# Designing a minibinder for a Lactococcus lactis immunity protein

The target is the bacteriocin immunity protein of Lactococcus lactis.

Target sequence: MKNKNVDDTIEKLNALLTNSVISDQERTILSLTQSKLESGENYNFEMVKLRNNLLPLVVSSQLSKDVLAFYKDIRAERKVSWGEGSSLLTGLSTLPKK

Starting binder sequence: SSSDSSEKFKMYRDMAIENVEELAEAQGDEKEKEAFKELAEALKTKDLEELKDVAKKFEEQGYDEAAEILNAFLKAFS

The predicted pose of the binder on its target:
Amino acid sequence: MKNKNVDDTIEKLNALLTNSVISDQERTILSLTQSKLESGENYNFEMVKLRNNLLPLVVSSQLSKDVLAFYKDIRAERKVSWGEGSSLLTGLSTLPKK
Amino acid sequence: SSSDSSEKFKMYRDMAIENVEELAEAQGDEKEKEAFKELAEALKTKDLEELKDVAKKFEEQGYDEAAEILNAFLKAFS
């Protein structure tokens, strides 16, 4: 079934959408992801889509404070999740080898 | 001394490539896996005009998720 990360992420998204000052673009991106997760879509796939949808705002410094902090958290969670025995993540030096 | 814009573009590319490679590893469908691998390679090697063509080809082939990811990247630079 869905893991605890799905419910935790939905709660974080709701807090951002309800309690934080965010732009219309951020609101659109976050609410889409929340809707997808609530409908039972694949968590890992939706989180990659969310990270990619936020990337343009990341590189242009257009993320609000709270959304930027959330983005950094989901980036860190992705690496921990992969690190459950994945050698790709133990090779942190592979990031600059692109 | 390198250009700030150029480095931000490379950072975006590197992070997008990393994400797309994660999707490829997670796919059980060989066609979808191949599409995400092709997307990662295109991000590494192609300029923005070429990437627009790649997005259209993904859409035509029915790889809507790969196309969506690429179009989001392209919106940042259009």
């Amino acid at each position: 079934m869905k893991n605890k990360n799905v419910d935790d992420t939905i709660e974080k998204l709701n807090a951002l959408l309800t309690n934080s000052v965010i732009s219309d673009q951020e609101r659109t991106i976050l609410s889409l992801t929340q809707s997808k997760l609530e409908s039972g879509e694949n968590y890992n796939f939706e989180m990659v889509k969310l990270r990619n949808n936020l990337l343009p705002l990341v590189v242009s410094s257009q993320l609000s404070k709270d959304v930027l902090a959330f983005y950094k958290d989901i980036r860190a969670e992705r690496k921990v999740s992969w690190g459950e025995g994945s050698s790709l993540l133990t090779g942190l030096s592979t990031l600059p080898k692109k | 001394s390198s250009s700030d814009s150029s480095e931000k573009f490379k950072m975006y590319r590197d992070m997008a490539i990393e994400n797309v490679e994660e999707l490829a590893e997670a796919q059980g469908d060989e066609k979808e896996k191949e599409a995400f691998k092709e997307l990662a390679e295109a991000l590494k090697t192609k300029d923005l005009e070429e990437l627009k063509d790649v997005a259209k080809k993904f859409e035509e082939q029915g790889y809507d998720e790969a196309a969506e990811i690429l179009n989001a990247f392209l919106k940042a630079f259009s």

All structures and changes in binding described here come from computation, not from measurement.

## M15L

In the binder's first helix, M15 rests against the target's L55. What does the replacement M15L do?

Prediction: The mutant is more likely to bind, by the model, and becomes the best design so far. L15 keeps the contact with L55, while the binder shifts and its E68 loses a salt bridge to the target's K49. Leucine is less flexible than methionine and may fit this hydrophobic spot at a lower cost.

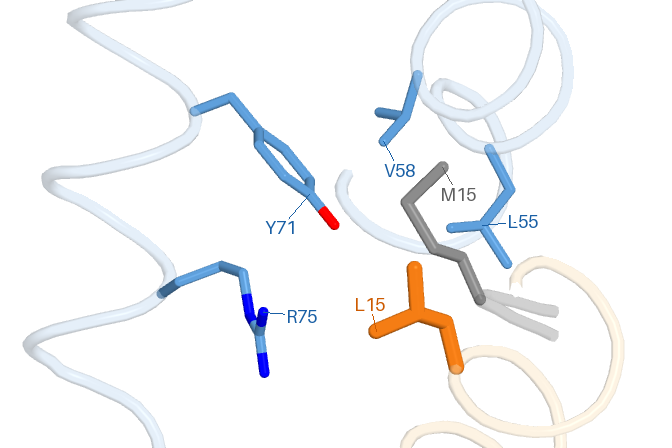
M15L near the target's L55, V58, Y71 and R75, with the old side chain gray, the new one orange and target residues blue. Throughout, dashed lines are the polar contacts of just the one model drawn; the text counts only contacts that most of the models share.

## E21R and A26Y

Neither E21 nor A26, both in the binder's first helix, has a lasting contact with the target. What follows from E21R and A26Y together?

Prediction: The model finds binding more likely, and both replacements are carried forward. Y26 lies against the target's N44, F45 and V48, while R21 makes no stable contact. The ring plausibly covers surface that alanine could not reach, though the pairing leaves the credit uncertain.

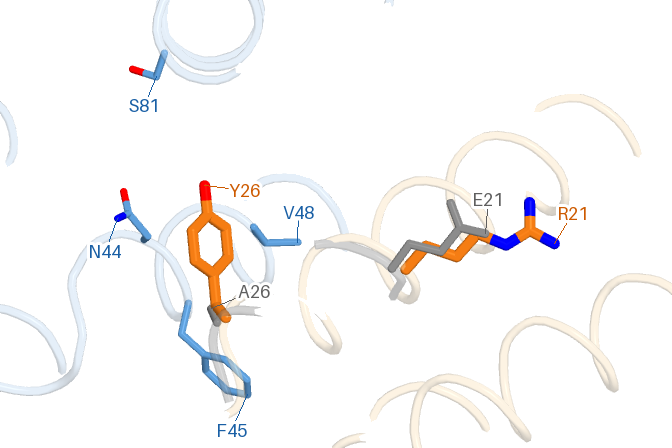
A26Y and E21R, with the target's N44, F45, V48 and S81.

## E22L

The binder's E22, in the first helix, touches the target's V48 and R78 and forms salt bridges with R51 and R78. How does E22L fare?

Prediction: This mutant is far less likely to bind than the best design so far, and the model cannot place it reliably. Leucine has no charge to offer the arginines, which suggests that the salt bridges anchor the helix.

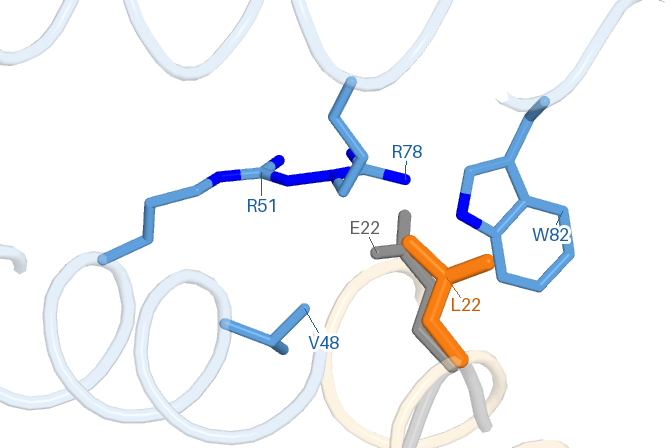
E22L with the target's V48, R51, R78 and W82.

## K8R and L15V

Along the binder's first helix, K8 leans on the target's V59 and L15 on its L55. What happens with K8R and L15V?

Prediction: The modelled chance of binding falls sharply, and no dependable pose emerges. Valine is shorter than leucine and less suited to a helix, so it may fill the spot poorly, but the bulkier arginine could also be responsible.

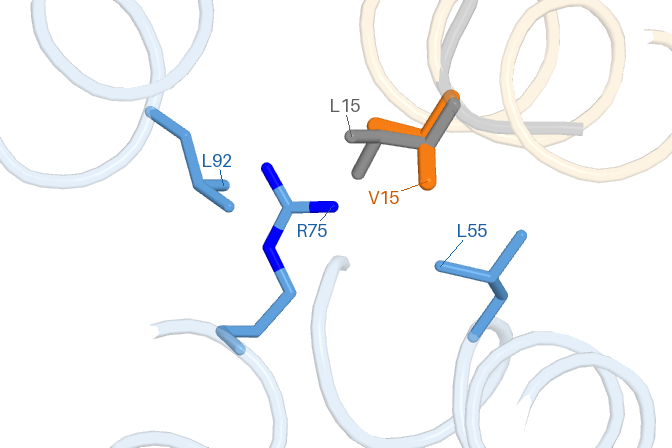
L15V laid onto the earlier design's pose, with the target's L55, R75 and L92.

## A16G

A16, in the binder's first helix, only grazes the target's N52 and L55. What is the effect of A16G?

Prediction: By the model, the mutant is much less likely to bind. G16 still grazes both residues, but the binder's E18 loses contact with the target's R78, and its N19 with V48. Glycine may loosen the helix that holds these side chains in position.

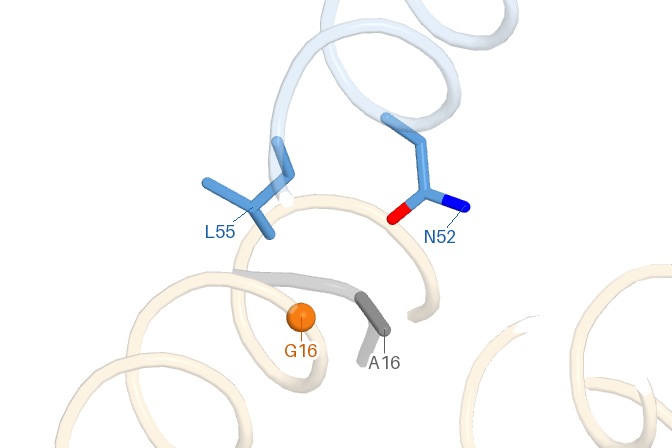
A16G beside the target's N52 and L55.

## L15Q and Y26F

In the binder's first helix, L15 meets the target's L55, and Y26 covers its N44, F45 and V48. What do L15Q and Y26F do together?

Prediction: Binding becomes far less likely in the model. Both new residues keep those contacts, and Q15 adds a hydrogen bond to the target's Y71. However, the binder's N19 loses its hydrogen bond to N52, and its F36 leaves the target's F45. Burying a polar amide beside L55 may be costly, although the missing tyrosine hydroxyl could matter too.

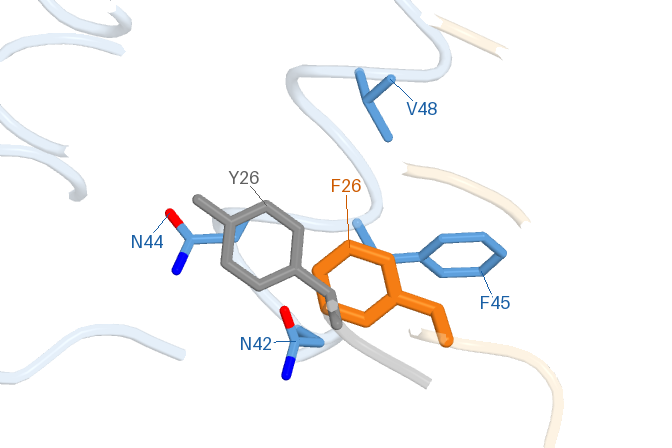
Y26F with the target's N42, N44, F45 and V48.

## A72N

A72 sits in the binder's fourth helix with no regular partner on the target. What comes of A72N?

Prediction: The model rates this mutant more likely to bind, making it the best design so far, with M15L, E21R and A26Y retained. N72 just brushes the target's N53. An amide may suit this polar edge, but so faint a contact does not really explain the gain.

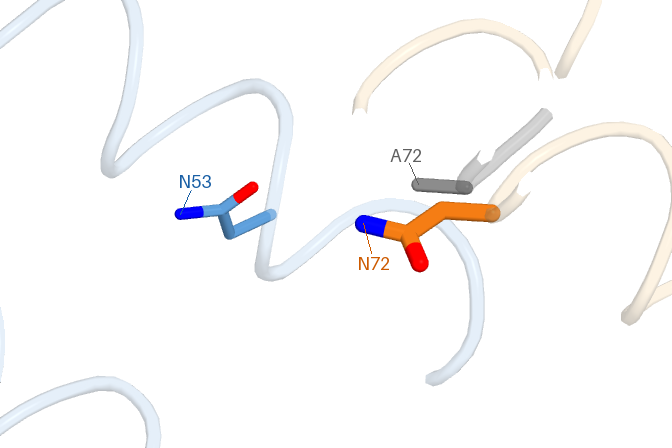
A72N near the target's N53.

## I69L

Also in the binder's fourth helix, I69 makes glancing contact with the target's N52. How does I69L compare?

Prediction: It is less likely to bind, by the model, so isoleucine stays. L69 presses more fully against N52. The added contact may crowd a polar residue that also hydrogen-bonds to the binder's N19.

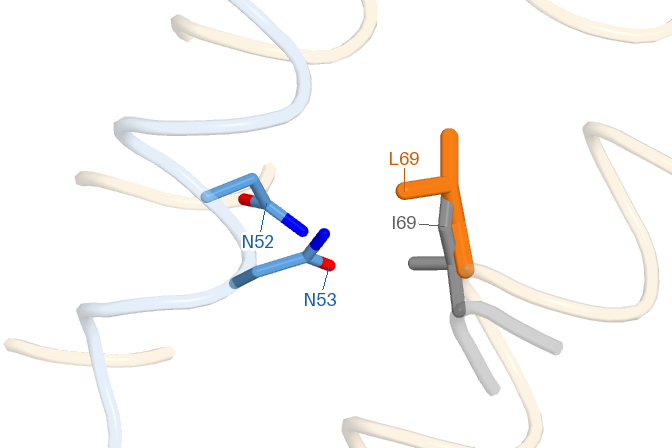
I69L with the target's N52 and N53.

## E65D

The binder's E65, in the fourth helix, lies along the target's K49 and forms a salt bridge with it. What does E65D change?

Prediction: The modelled likelihood of binding is about the same, and the replacement is not kept. D65 preserves both interactions with K49 and also touches the target's F45. The flexible lysine can probably reach either acid.

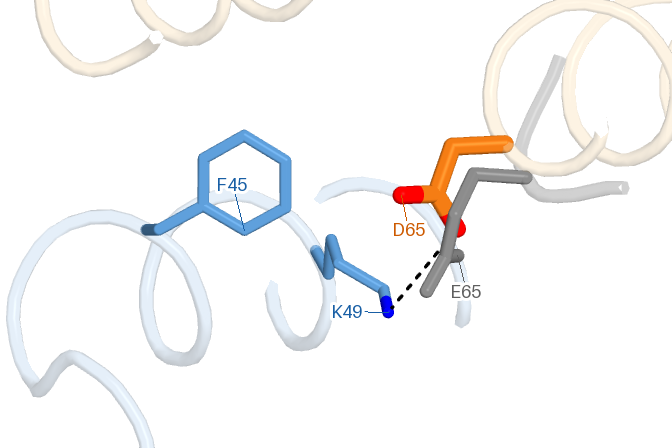
E65D with the target's F45 and K49.

## E18Q and E65D

In the best design so far, E18 in the first helix has no persistent target contact, while E65 pairs with the target's K49. What if E18Q accompanies E65D?

Prediction: The model makes this mutant less likely to bind. Q18 finds no firm partner, and D65 keeps the salt bridge. The binder's E68 gains contact with the target's N53 and its N72 hydrogen-bonds to the target's Q25, but Y26 loses its contact with V48. That loss may outweigh the gains, though it is unclear how the replacements cause it.

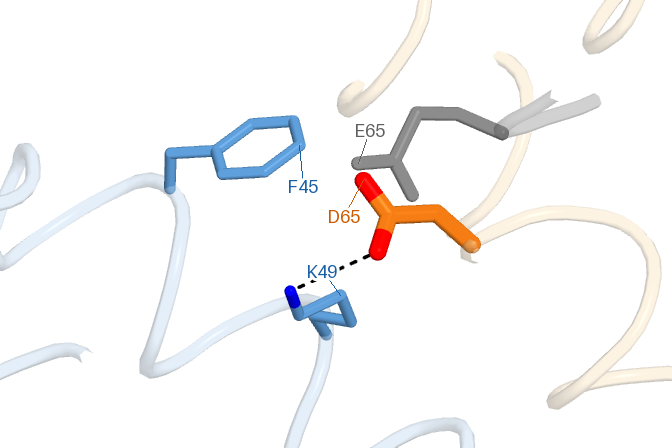
E65D, in the mutant that also carries E18Q, with the target's F45 and K49.

## D14A

D14, in the binder's first helix, does not consistently touch the target. What does D14A do?

Prediction: The mutant is about as likely to bind as before, by the model, and is set aside. A14 makes no lasting contact either, so the position appears to contribute little to the interface.

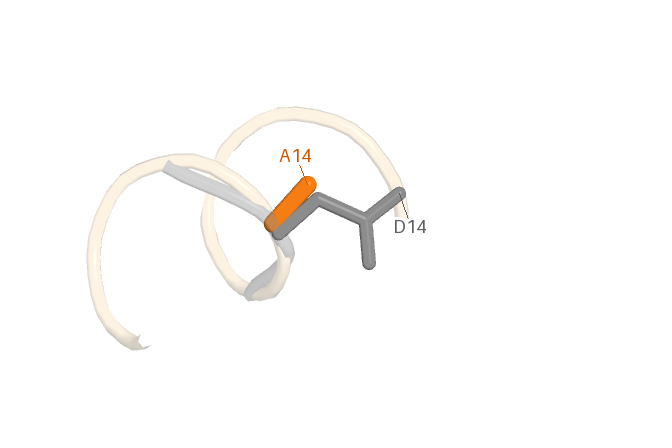
D14A, with the old binder laid onto the new pose and no target residue close enough to draw.

## E18Q and E68Q

The binder's E18 and E68, in its first and fourth helices, currently lack stable target contacts. What is the result of E18Q with E68Q?

Prediction: The computed chance of binding hardly moves, and neither replacement is kept. Q18 skims the target's R78, and Q68 remains unengaged. Both charges seem dispensable in this design.

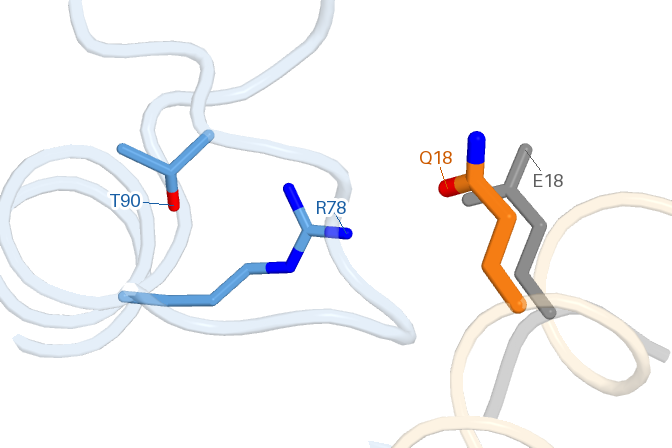
E18Q near the target's R78 and T90.

## E65D and S78N

The binder's E65 pairs with the target's K49, and its last residue, S78, lies in a loop without a steady partner. How do E65D and S78N fare?

Prediction: Binding is about equally likely in the model, so the best design so far stands. D65 holds the salt bridge while resting on the target's F45 in place of K49, and N78 stays free. Retaining the charge pair is probably enough.

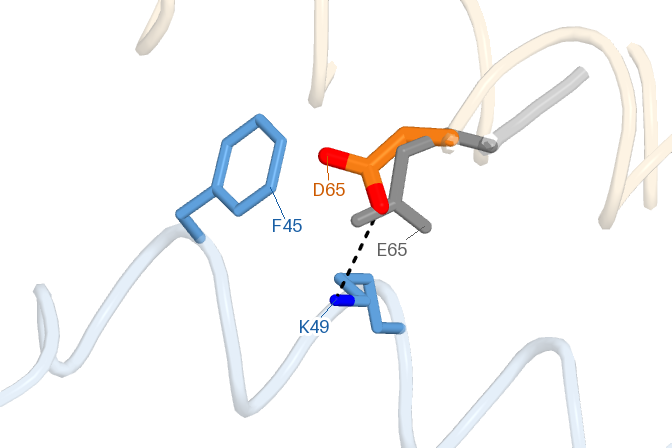
E65D, in the mutant that also carries S78N, with the target's F45 and K49.

## Y12A and N19D

In the binder's first helix, Y12 spans the target's L55, P56 and V59, while N19 touches V48 and N52 and hydrogen-bonds to N52. What follows from Y12A and N19D?

Prediction: The mutant is far less likely to bind, according to the model. A12 scarcely reaches L55 and V59, and D19 trades N52 for salt bridges with R51 and R75. The binder shifts, gaining contacts from its K8, L15 and I69 to the target's S61, R75 and N52, respectively. Its M11, L23 and Y26 lose their contacts with V59, K49 and V48. The new salt bridges apparently cannot offset the lost packing, though neither replacement is tested alone.

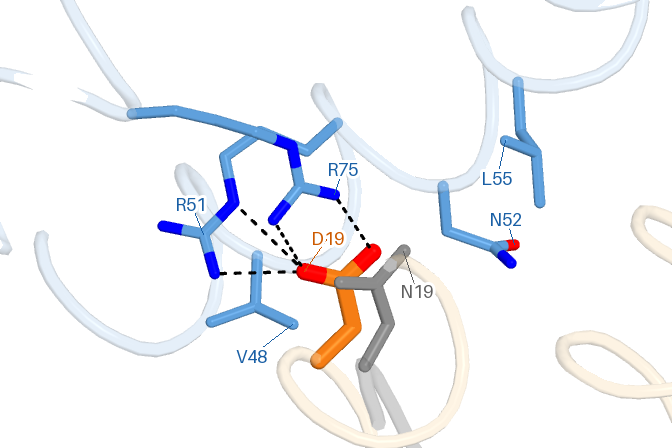
N19D with the target's V48, R51, N52, L55 and R75.

## K8Q and E18Q

In the first helix, the binder's K8 rests on the target's V59, and its E18 has no fixed partner. What do K8Q and E18Q bring?

Prediction: The model sees essentially no change in the likelihood of binding, and neither is carried forward. Q8 touches the target's V59 and S60, while Q18 brushes R78. Position 8 may contribute through its carbon chain more than its charge.

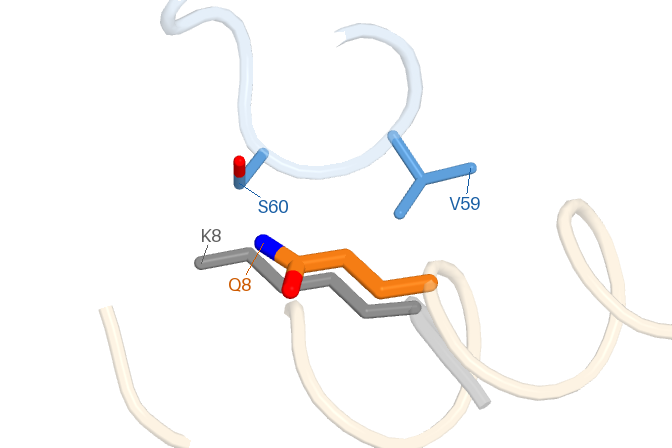
K8Q against the target's V59 and S60.

## L15T

The binder's L15, in the first helix, sits against the target's L55. What is the effect of L15T alone?

Prediction: Binding is less likely, by the model, and leucine stays. T15 still touches L55, but it is smaller, more polar and less favorable in a helix. A preference for a leucine-sized hydrophobic residue would also fit the valine and glutamine mutants, although each carried another replacement.

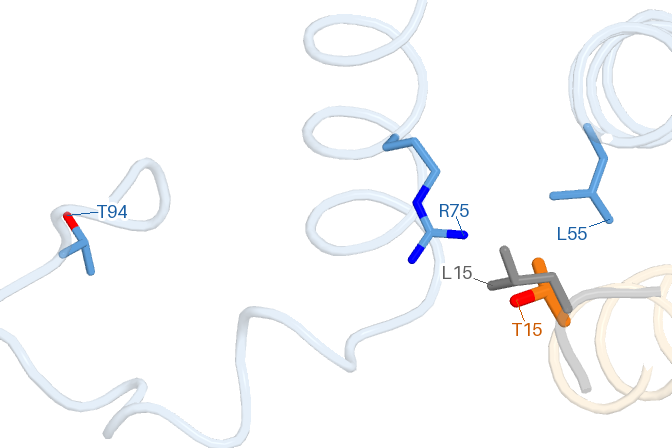
L15T with the target's L55, R75 and T94.

## The overall best design

The best design carries M15L, E21R, A26Y and A72N. By the model, it is far more likely to bind than the starting design, and its interface is predicted with confidence.

Final binder sequence: SSSDSSEKFKMYRDLAIENVRELAEYQGDEKEKEAFKELAEALKTKDLEELKDVAKKFEEQGYDEAAEILNNFLKAFS

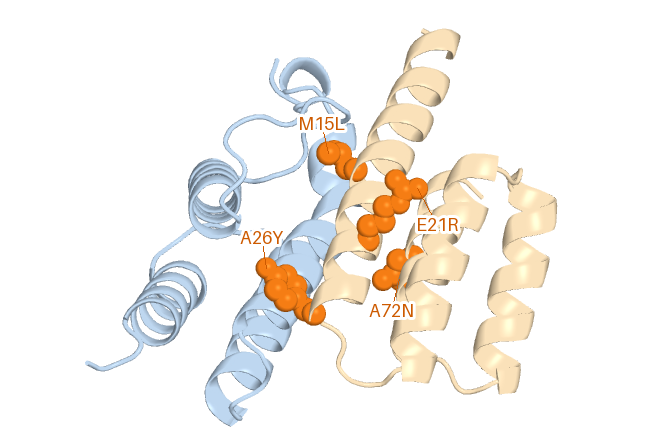
The final complex, with the target pale blue, the binder pale orange and side chains that differ from the start as orange spheres.

## What this target wants from a binder

The predictions favor an intact first helix with hydrophobic contacts toward both ends of the site. At one end, the binder's K8, M11, Y12 and L15 cover the target's L55, P56 and V59. Leucine does best among the residues tried at 15, Y12 is worth keeping, and glutamine appears acceptable at 8. At the other end, the binder's L23 and Y26 cover the target's F45 and V48, with F36 also on F45. Y26 reaches the target's N44 and, with the binder's E25, its W82.

Between these patches, the predictions favor an acid at binder position 22 for the target's R51 and R78, and the best design keeps N19 hydrogen-bonded to N52. In the fourth helix, either acid at 65 pairs with the target's K49, isoleucine is preferred to leucine at 69, and asparagine to alanine at 72. Binder positions 14, 68 and 78 appear tolerant.

The model argues against leucine in place of E22, glycine at 16, and smaller or polar residues at 15. It also cautions against combining E18Q with E65D, or Y12A with N19D: both mutants gain polar bonds while losing hydrophobic contact, and both are predicted to be less likely to bind.